A minibinder for an SMI1/KNR4 family protein

An isoleucine on a loop of the target, the SMI1/KNR4 family protein of Photobacterium damselae, is the hub of this site, and the starting binder gathers around it. All structures and outcomes here are computed by a model, and however plausible, none has been checked by experiment.

Target sequence: MKLMNLDEIQKGLDEEFLPLEPILEGFRLKEPGLESDILDKLAVRISVLFPSDFRQIISKYDFGNFTIGPIVFCATGDYVEEIVECNESVTWWGKGLKPANLIMIANSDPYAIILDVNSGEVLTIDPEFGASKAITVASSFDAFIRGIGSIFLLRNNSDNKEALAEFVKNAVGSHDKNFWSFLAN

Starting binder, 70 residues: MSDEELEKALKKARELAKSLPKARLRQIAKEFRKFKGKSAHFLASFAEFLKEFLGYTEEEAKEAVEEIAD

In silico complex, binder last:
């Protein structure tokens, strides 16, 4: 088993969902993504410096209407405003001030999907248990995207979904097997 | 879209429905309602989708399928 790269994931999603549009819209990685000046303005608005892999991926692919399995990046067409709103409302953070380096980039009920812009890690936070229970689910955004894409596209042909989840968990540097088992099933 | 294509899309939507947030399922249901479905099988299946995954009452589901019937 190996993690699919983003090209392979894009092709797999196109094969599965292109024939079902427009009804099942928002399930493919379309091009292009955000221009670099728009990303720079976003970084200023929320006072962060994005990791280079995050910048590269959301510049290449349009996350403004993208859902994969239970993970929703955005459904409105405007990922910039989605990020700003999720990080202004801060309904997913517990008491106290949200750390400036933790940016919500997607959600999967009940989890907030968080990018730590300092470490590059992706974390999950369950608002019911608060930020003290934040768990690393990938070592980078690139690893996270490849992990969720691989699990989604491979799970239907897998004889052992738990082995797939364990493989992906290890391949992406996750500390939490439950998250990847949840995605595989 | 043809009735065959609508039925294929509905089958896929049901497969995804276990993992999708309800907001996303509501958007998918909204897209289905933009198309006229002529098949009694599709209309019955769509009504069951609305009830099962979106909590529609029998009457709400009946109204939704009547809006898209030819």
């Amino acid at each position: 088993m190996k993690l699919m790269n983003l090209d392979e994931i894009q092709k797999g999603l196109d094969e599965e969902f292109l024939p079902l549009e427009p009804i099942l819209e928002g399930f493919r990685l379309k091009e292009p993504g955000l221009e670099s000046d728009i990303l720079d303005k976003l970084a200023v608005r929320i006072s962060v410096l994005f990791p280079s892999d995050f910048r590269q991926i959301i510049s290449k692919y349009d996350f403004g209407n993208f859902t994969i399995g239970p993970i929703v990046f955005c459904a409105t067409g405007d990922y910039v405003e989605e990020i700003v709103e999720c990080n202004e409302s801060v309904t997913w953070w517990g008491k106290g001030l949200k750390p400036a380096n933790l940016i919500m980039i997607a959600n999967s009920d009940p989890y907030a999907i968080i990018l730590d812009v300092n470490s590059g890690e992706v974390l999950t936070i369950d608002p019911e248990f608060g930020a003290s229970k934040a768990i690393t689910v990938a070592s980078s955004f690139d690893a996270f995207i490849r992990g969720i894409g691989s699990i989604f596209l491979l799970r239907n042909n897998s004889d052992n979904k738990e082995a797939l989840a364990e493989f992906v968990k290890n391949a992406v540097g996750s500390h939490d097997k439950n998250f990847w088992s949840f995605l595989a099933n | 879209m043809s009735d065959e294509e609508l039925e294929k899309a509905l089958k896929k939507a049901r497969e995804l429905a276990k993992s999708l947030p309800k907001a996303r399922l509501r958007q998918i249901a909204k897209e289905f309602r933009k198309f006229k479905g002529k098949s009694a099988h599709f209309l019955a299946s769509f009504a069951e989708f609305l009830k099962e995954f979106l909590g529609y009452t029998e009457e709400e589901a009946k109204e939704a399928v009547e809006e898209i019937a030819d």

That isoleucine is the target's I23, enclosed by the binder's M1, A9, E31, F32 and F35. Nearby, the binder's L16 lies against the target's F17, F27 and F152, and its K12 forms a salt bridge with the target's E16. Every substitution is made in the binder, and each design is compared with the baseline, the best design up to that point.

1. A23Y/R24Q/E31R alters helix 2, where A23 has no steady contact, R24 hydrogen-bonds to the backbone of the target's E25, and E31 rests on the target's I23. The design is superior by the score and becomes the baseline, with all three substitutions carried forward. Y23 reaches the target's A75, Q24 hydrogen-bonds to its T67, and R31 adds a backbone hydrogen bond to its packing on I23. Replacing a glutamate may also suit this acidic loop, but no substitution can be credited separately.

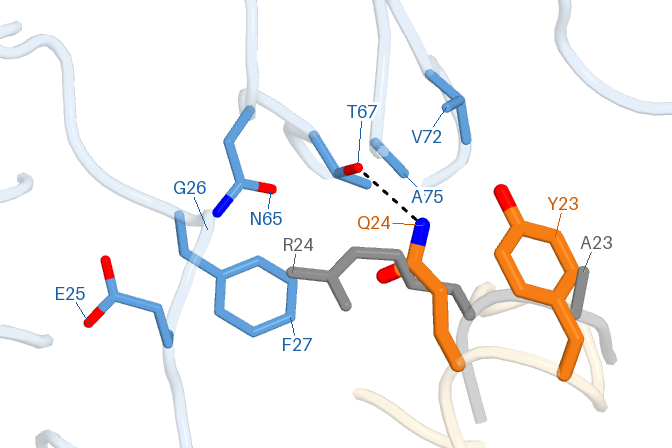
R24Q and A23Y near the target's E25, T67 and A75, with old side chains gray, new ones orange and target residues blue. Dashes in these pictures mark polar contacts in a single prediction; some don't hold up in repeat predictions, and the text doesn't count them.

2. E15D/L20V/F35W shortens two side chains and enlarges a third. E15 grazes the target's N156, the binder's L20 packs on the target's F27, and F35 covers the target's P22 and I23. By the score, the result is inferior. The new residues keep the same partners, although A9 loses the target's I23. Valine may fill the space beside F27 less well, or tryptophan may disturb the cluster around I23.

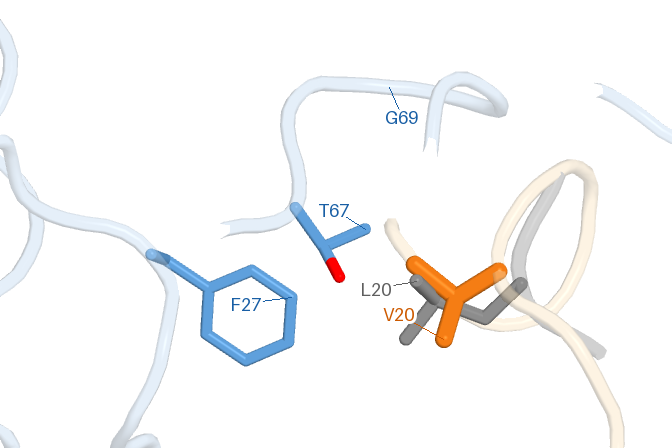
L20V beside the target's F27, T67 and G69.

3. In L6F/S19I/Q24E, the residues replaced are L6, which only brushes the target's I23, S19, which sits on its P70, and Q24, bonded to its T67. This design is far inferior. The binder shifts: F6 meets the target's I23, I19 moves to its N156, and E24 lies on its G69 and P70 with a salt bridge to R155. Meanwhile K12 loses the target's F17 and L24. The new contacts apparently do not repay the displacement.

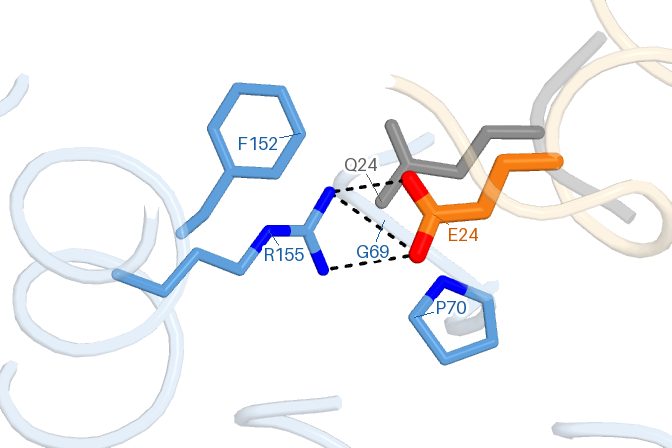
Q24E near the target's G69, P70 and R155, with the old binder laid onto the new pose.

4. A13I enlarges a helix 1 alanine that is just within reach of the target's L24. The score rates it inferior to the baseline. I13 does pack on that leucine, but the binder's L16 no longer does. A β-branched side chain is less comfortable in a helix than alanine, and it may crowd a space that is already adequately filled.

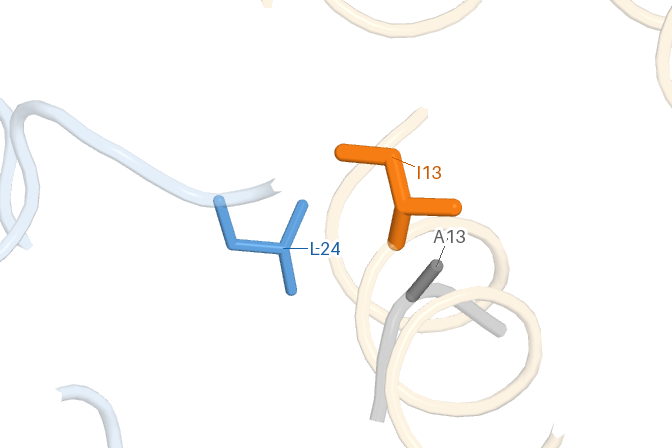
A13I next to the target's L24.

5. K8R/P21M/R31K replaces K8, at the fringe of the target's L20, P21, which packs on the target's V72, and R31, which both touches and bonds to the target's I23. The outcome is far inferior, and the model cannot place the binder with confidence. Losing the proline could loosen the turn between the first two helices, and lysine may not reproduce arginine's hydrogen bond, but there are no reliable contacts to test either idea.

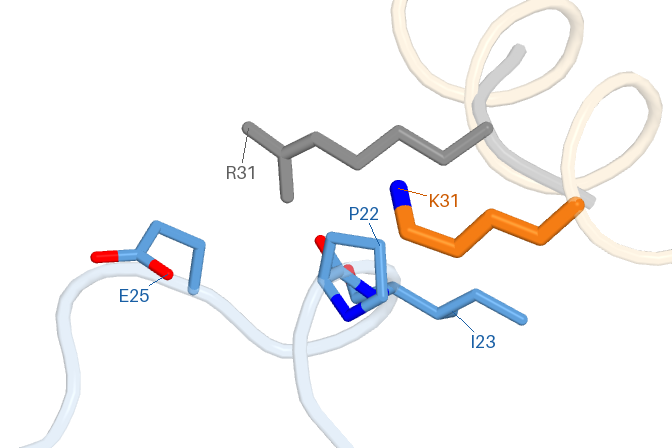
R31K near the target's P22, I23 and E25, with the variant laid onto the earlier design's pose.

6. L20F puts an aromatic ring in the binder's loop, where leucine packs on the target's F27. It proves far inferior by the score. F20 spreads across the target's F17, F27 and G69, while the binder's L16 loses the target's L24 and F27, and K12 loses its F17. The ring probably wedges into space that helix 1 needs. A residue can gain partners at the expense of its neighbours.

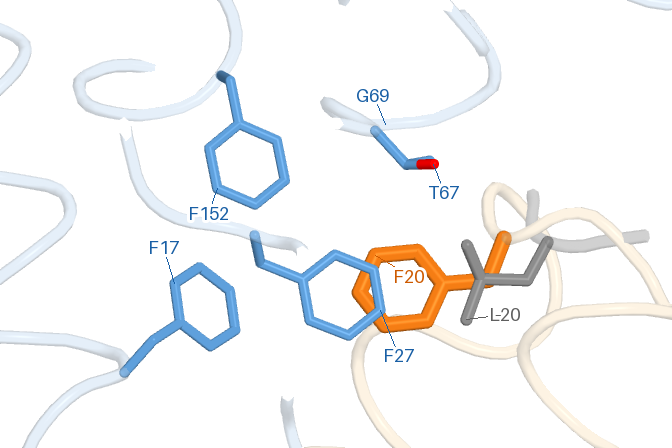
L20F among the target's F17, F27, G69 and F152.

7. S19W replaces the small serine at the end of helix 1, which rests on the target's P70. The design is superior, and W19 is kept in the new baseline. The indole lies against the target's G69, P70, F152 and R155, and the binder's E15 gains a salt bridge to R155. L16 loses the target's L24 and I28 loses its F27, evidently at a tolerable cost. A broad, flat ring suits proline, phenylalanine and arginine, and likely covers surface that serine leaves open.

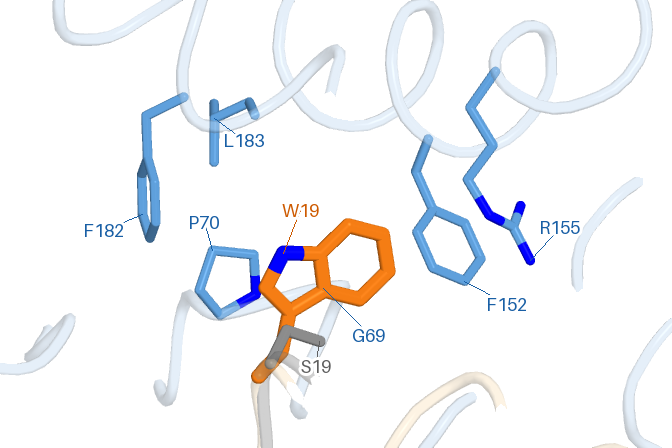
S19W against the target's G69, P70, F152 and R155.

8. A9D/L16Y/F35W acts on three nonpolar contacts: A9 with the target's I23, L16 with its F17, F27 and F152, and F35 with its P22 and I23. By the score this is far inferior, and no dependable binding arrangement emerges. Burying an aspartate beside isoleucine is likely to be costly, as is fitting tyrosine among the phenylalanines. F35W is compatible with a defined pose in design 2, so suspicion falls more on the other two.

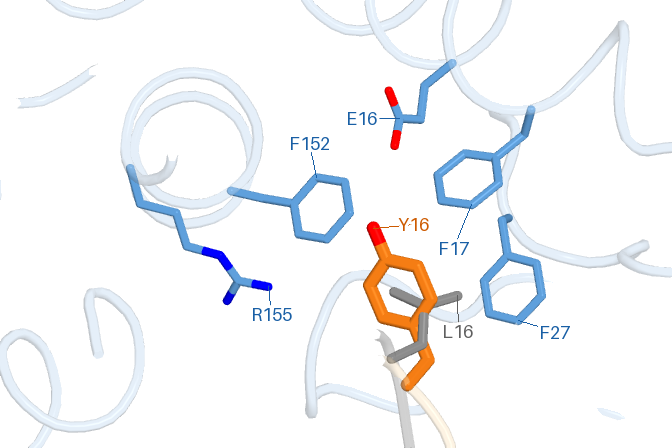
L16Y near the target's F17, F27 and F152.

9. E15D/K18Q/Y23Q concerns the rim of the interface. In the baseline, E15 pairs with the target's R155 and hydrogen-bonds to its N156, K18 bonds to the backbone of its N185, and Y23 packs on its A75. The design comes out inferior. None of the replacements holds a steady contact. They may simply lack the reach, though the loss cannot be divided among them.

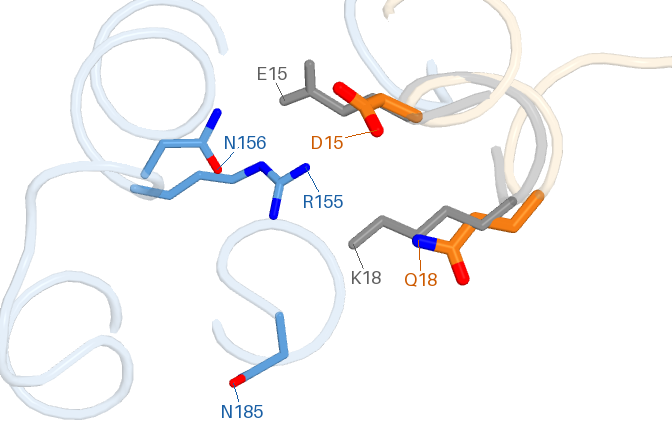
E15D and K18Q near the target's R155, N156 and N185.

10. Q24T/K34G/F53E changes Q24, the partner of the target's T67, along with K34 in helix 2 and F53 in helix 3, neither in steady contact with the target. The score is inferior to the baseline's. T24 loses the hydrogen bond and only skims the target's F27, and E15 lets go of the target's R155 and N156. The binder's own fold may also suffer, since glycine weakens helices and glutamate cannot pack as phenylalanine does.

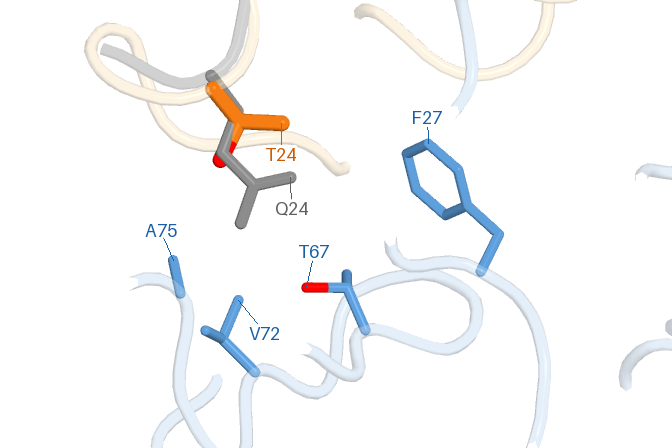
Q24T near the target's F27, T67 and V72.

11. I28F enlarges a helix 2 residue that packs on the target's L24. This too is inferior by the score. F28 touches both L24 and F27 of the target, while the salt bridge from E15 to the target's R155 disappears. The ring may nudge the binder out of its best fit, but the contacts give no firm explanation.

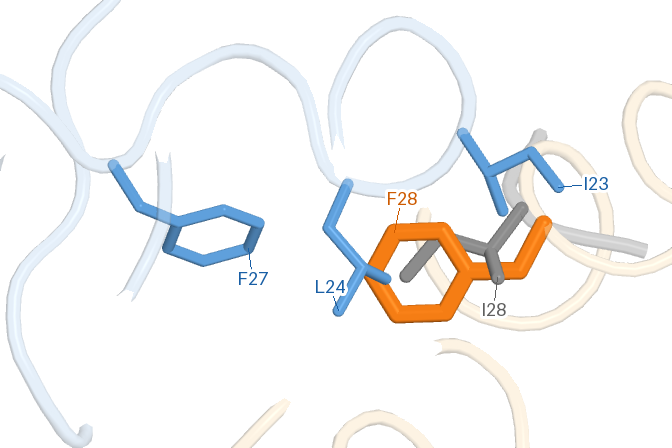
I28F beside the target's I23, L24 and F27.

12. A64I lies in helix 4, with no steady hold on the target. The design is essentially level with the baseline and is not adopted. I64 makes no contact either, so the extra bulk appears irrelevant to recognition.

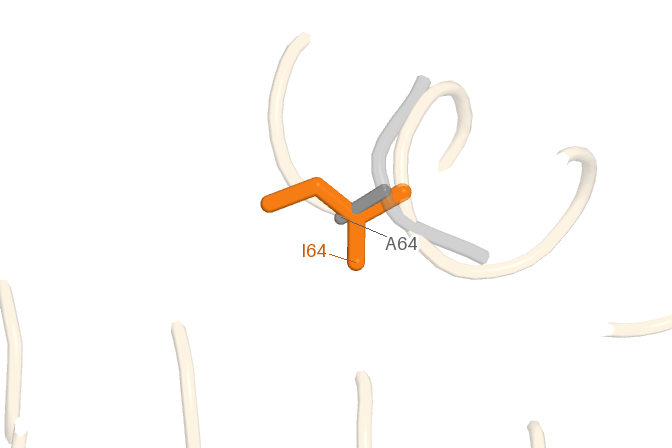
A64I, with no target residue close enough to be drawn.

13. K8R/L16Y/F32G replaces K8, marginal to the target's L20, L16, set among the target's phenylalanines, and F32, packed on its I23. The score places it far below the baseline, a large step in the inferior direction. R8 stays marginal, Y16 keeps the target's F17 and F152 but loses F27, and G32 hardly reaches I23. Both main hydrophobic patches are thus disturbed, which probably explains the drop. Both designs containing L16Y fare badly, although neither isolates it.

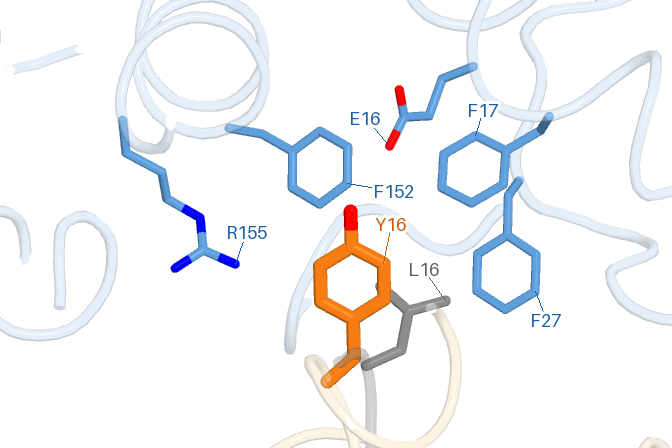
L16Y with the target's E16, F17, F27 and F152.

14. E5T removes a charge early in helix 1, where the glutamate has no lasting partner on the target. The score is about unchanged, and the baseline stands. T5 grazes the target's P19 and L20, and I28 regains the target's F27, changes that seem too small to matter.

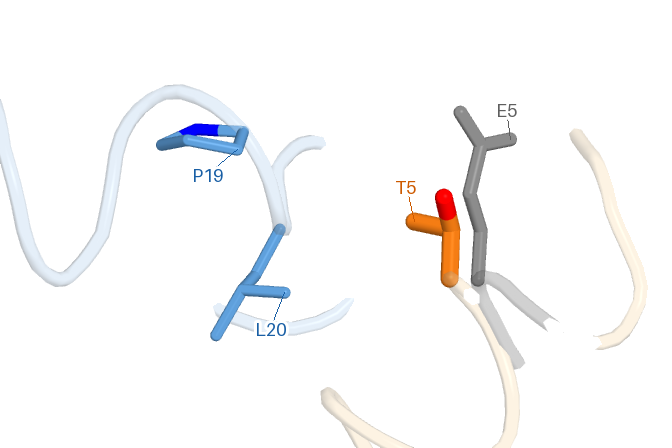
E5T near the target's P19 and L20.

15. D3E lengthens an acidic side chain that has no steady target contact. The design is neither superior nor inferior to any clear degree, and is set aside. E3 remains unengaged. E15 loses its links to the target's R155 and N156 without evident penalty, which suggests that their loss alone does not explain designs 9 to 11.

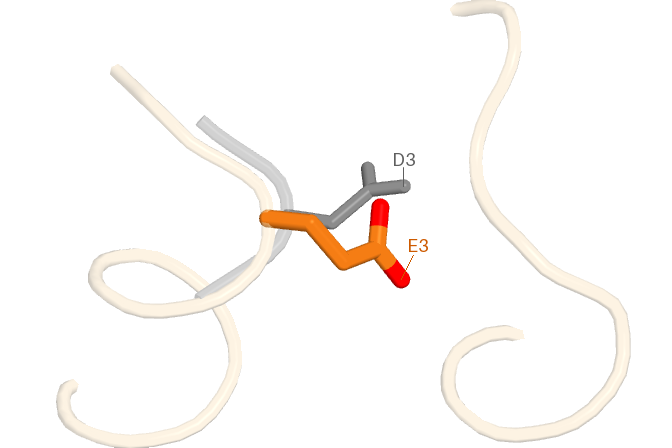
D3E, with no target residue near enough to be drawn.

The best design overall is design 7, which carries A23Y/R24Q/E31R and S19W. It is far superior to the start by the score, and its interface is predicted with confidence.

Final binder: MSDEELEKALKKARELAKWLPKYQLRQIAKRFRKFKGKSAHFLASFAEFLKEFLGYTEEEAKEAVEEIAD

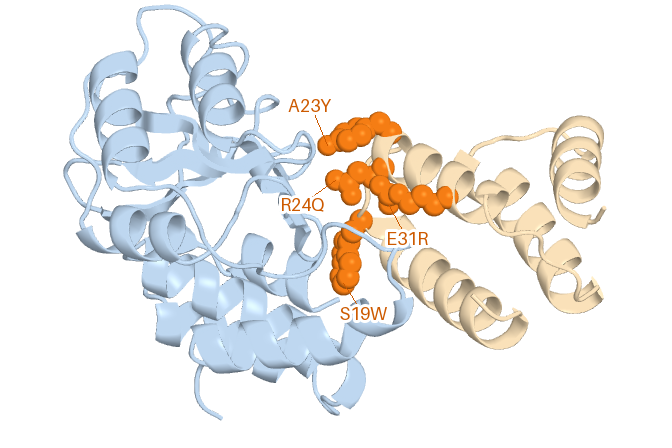
The final complex, with the target pale blue, the binder pale orange and the side chains that differ from the start as orange spheres.

The predictions favor a binder that covers two hydrophobic patches. The target's I23 is enclosed by M1, a small A9, the aromatic F32 and F35, and R31, which also bonds to its backbone. The target's F17, L24, F27 and F152 are met by medium aliphatic side chains, L16, L20 and I28, together with the stem of K12, while the binder's position 13 does better as alanine. The clearest place for added bulk is binder position 19, where tryptophan spans the target's G69, P70, F152 and R155.

At the rim, the favored design keeps P21 on the target's V72, Y23 on its A75 and Q24 bonded to its T67, although these residues are only ever changed in combination. The salt bridge from E15 appears dispensable, and the changes tried at binder positions 3, 5 and 64 make little difference. The predictions argue against phenylalanine at binder positions 20 and 28 and isoleucine at 13, and, less directly, against tyrosine at 16, charge at 9 and removal of the ring at 32.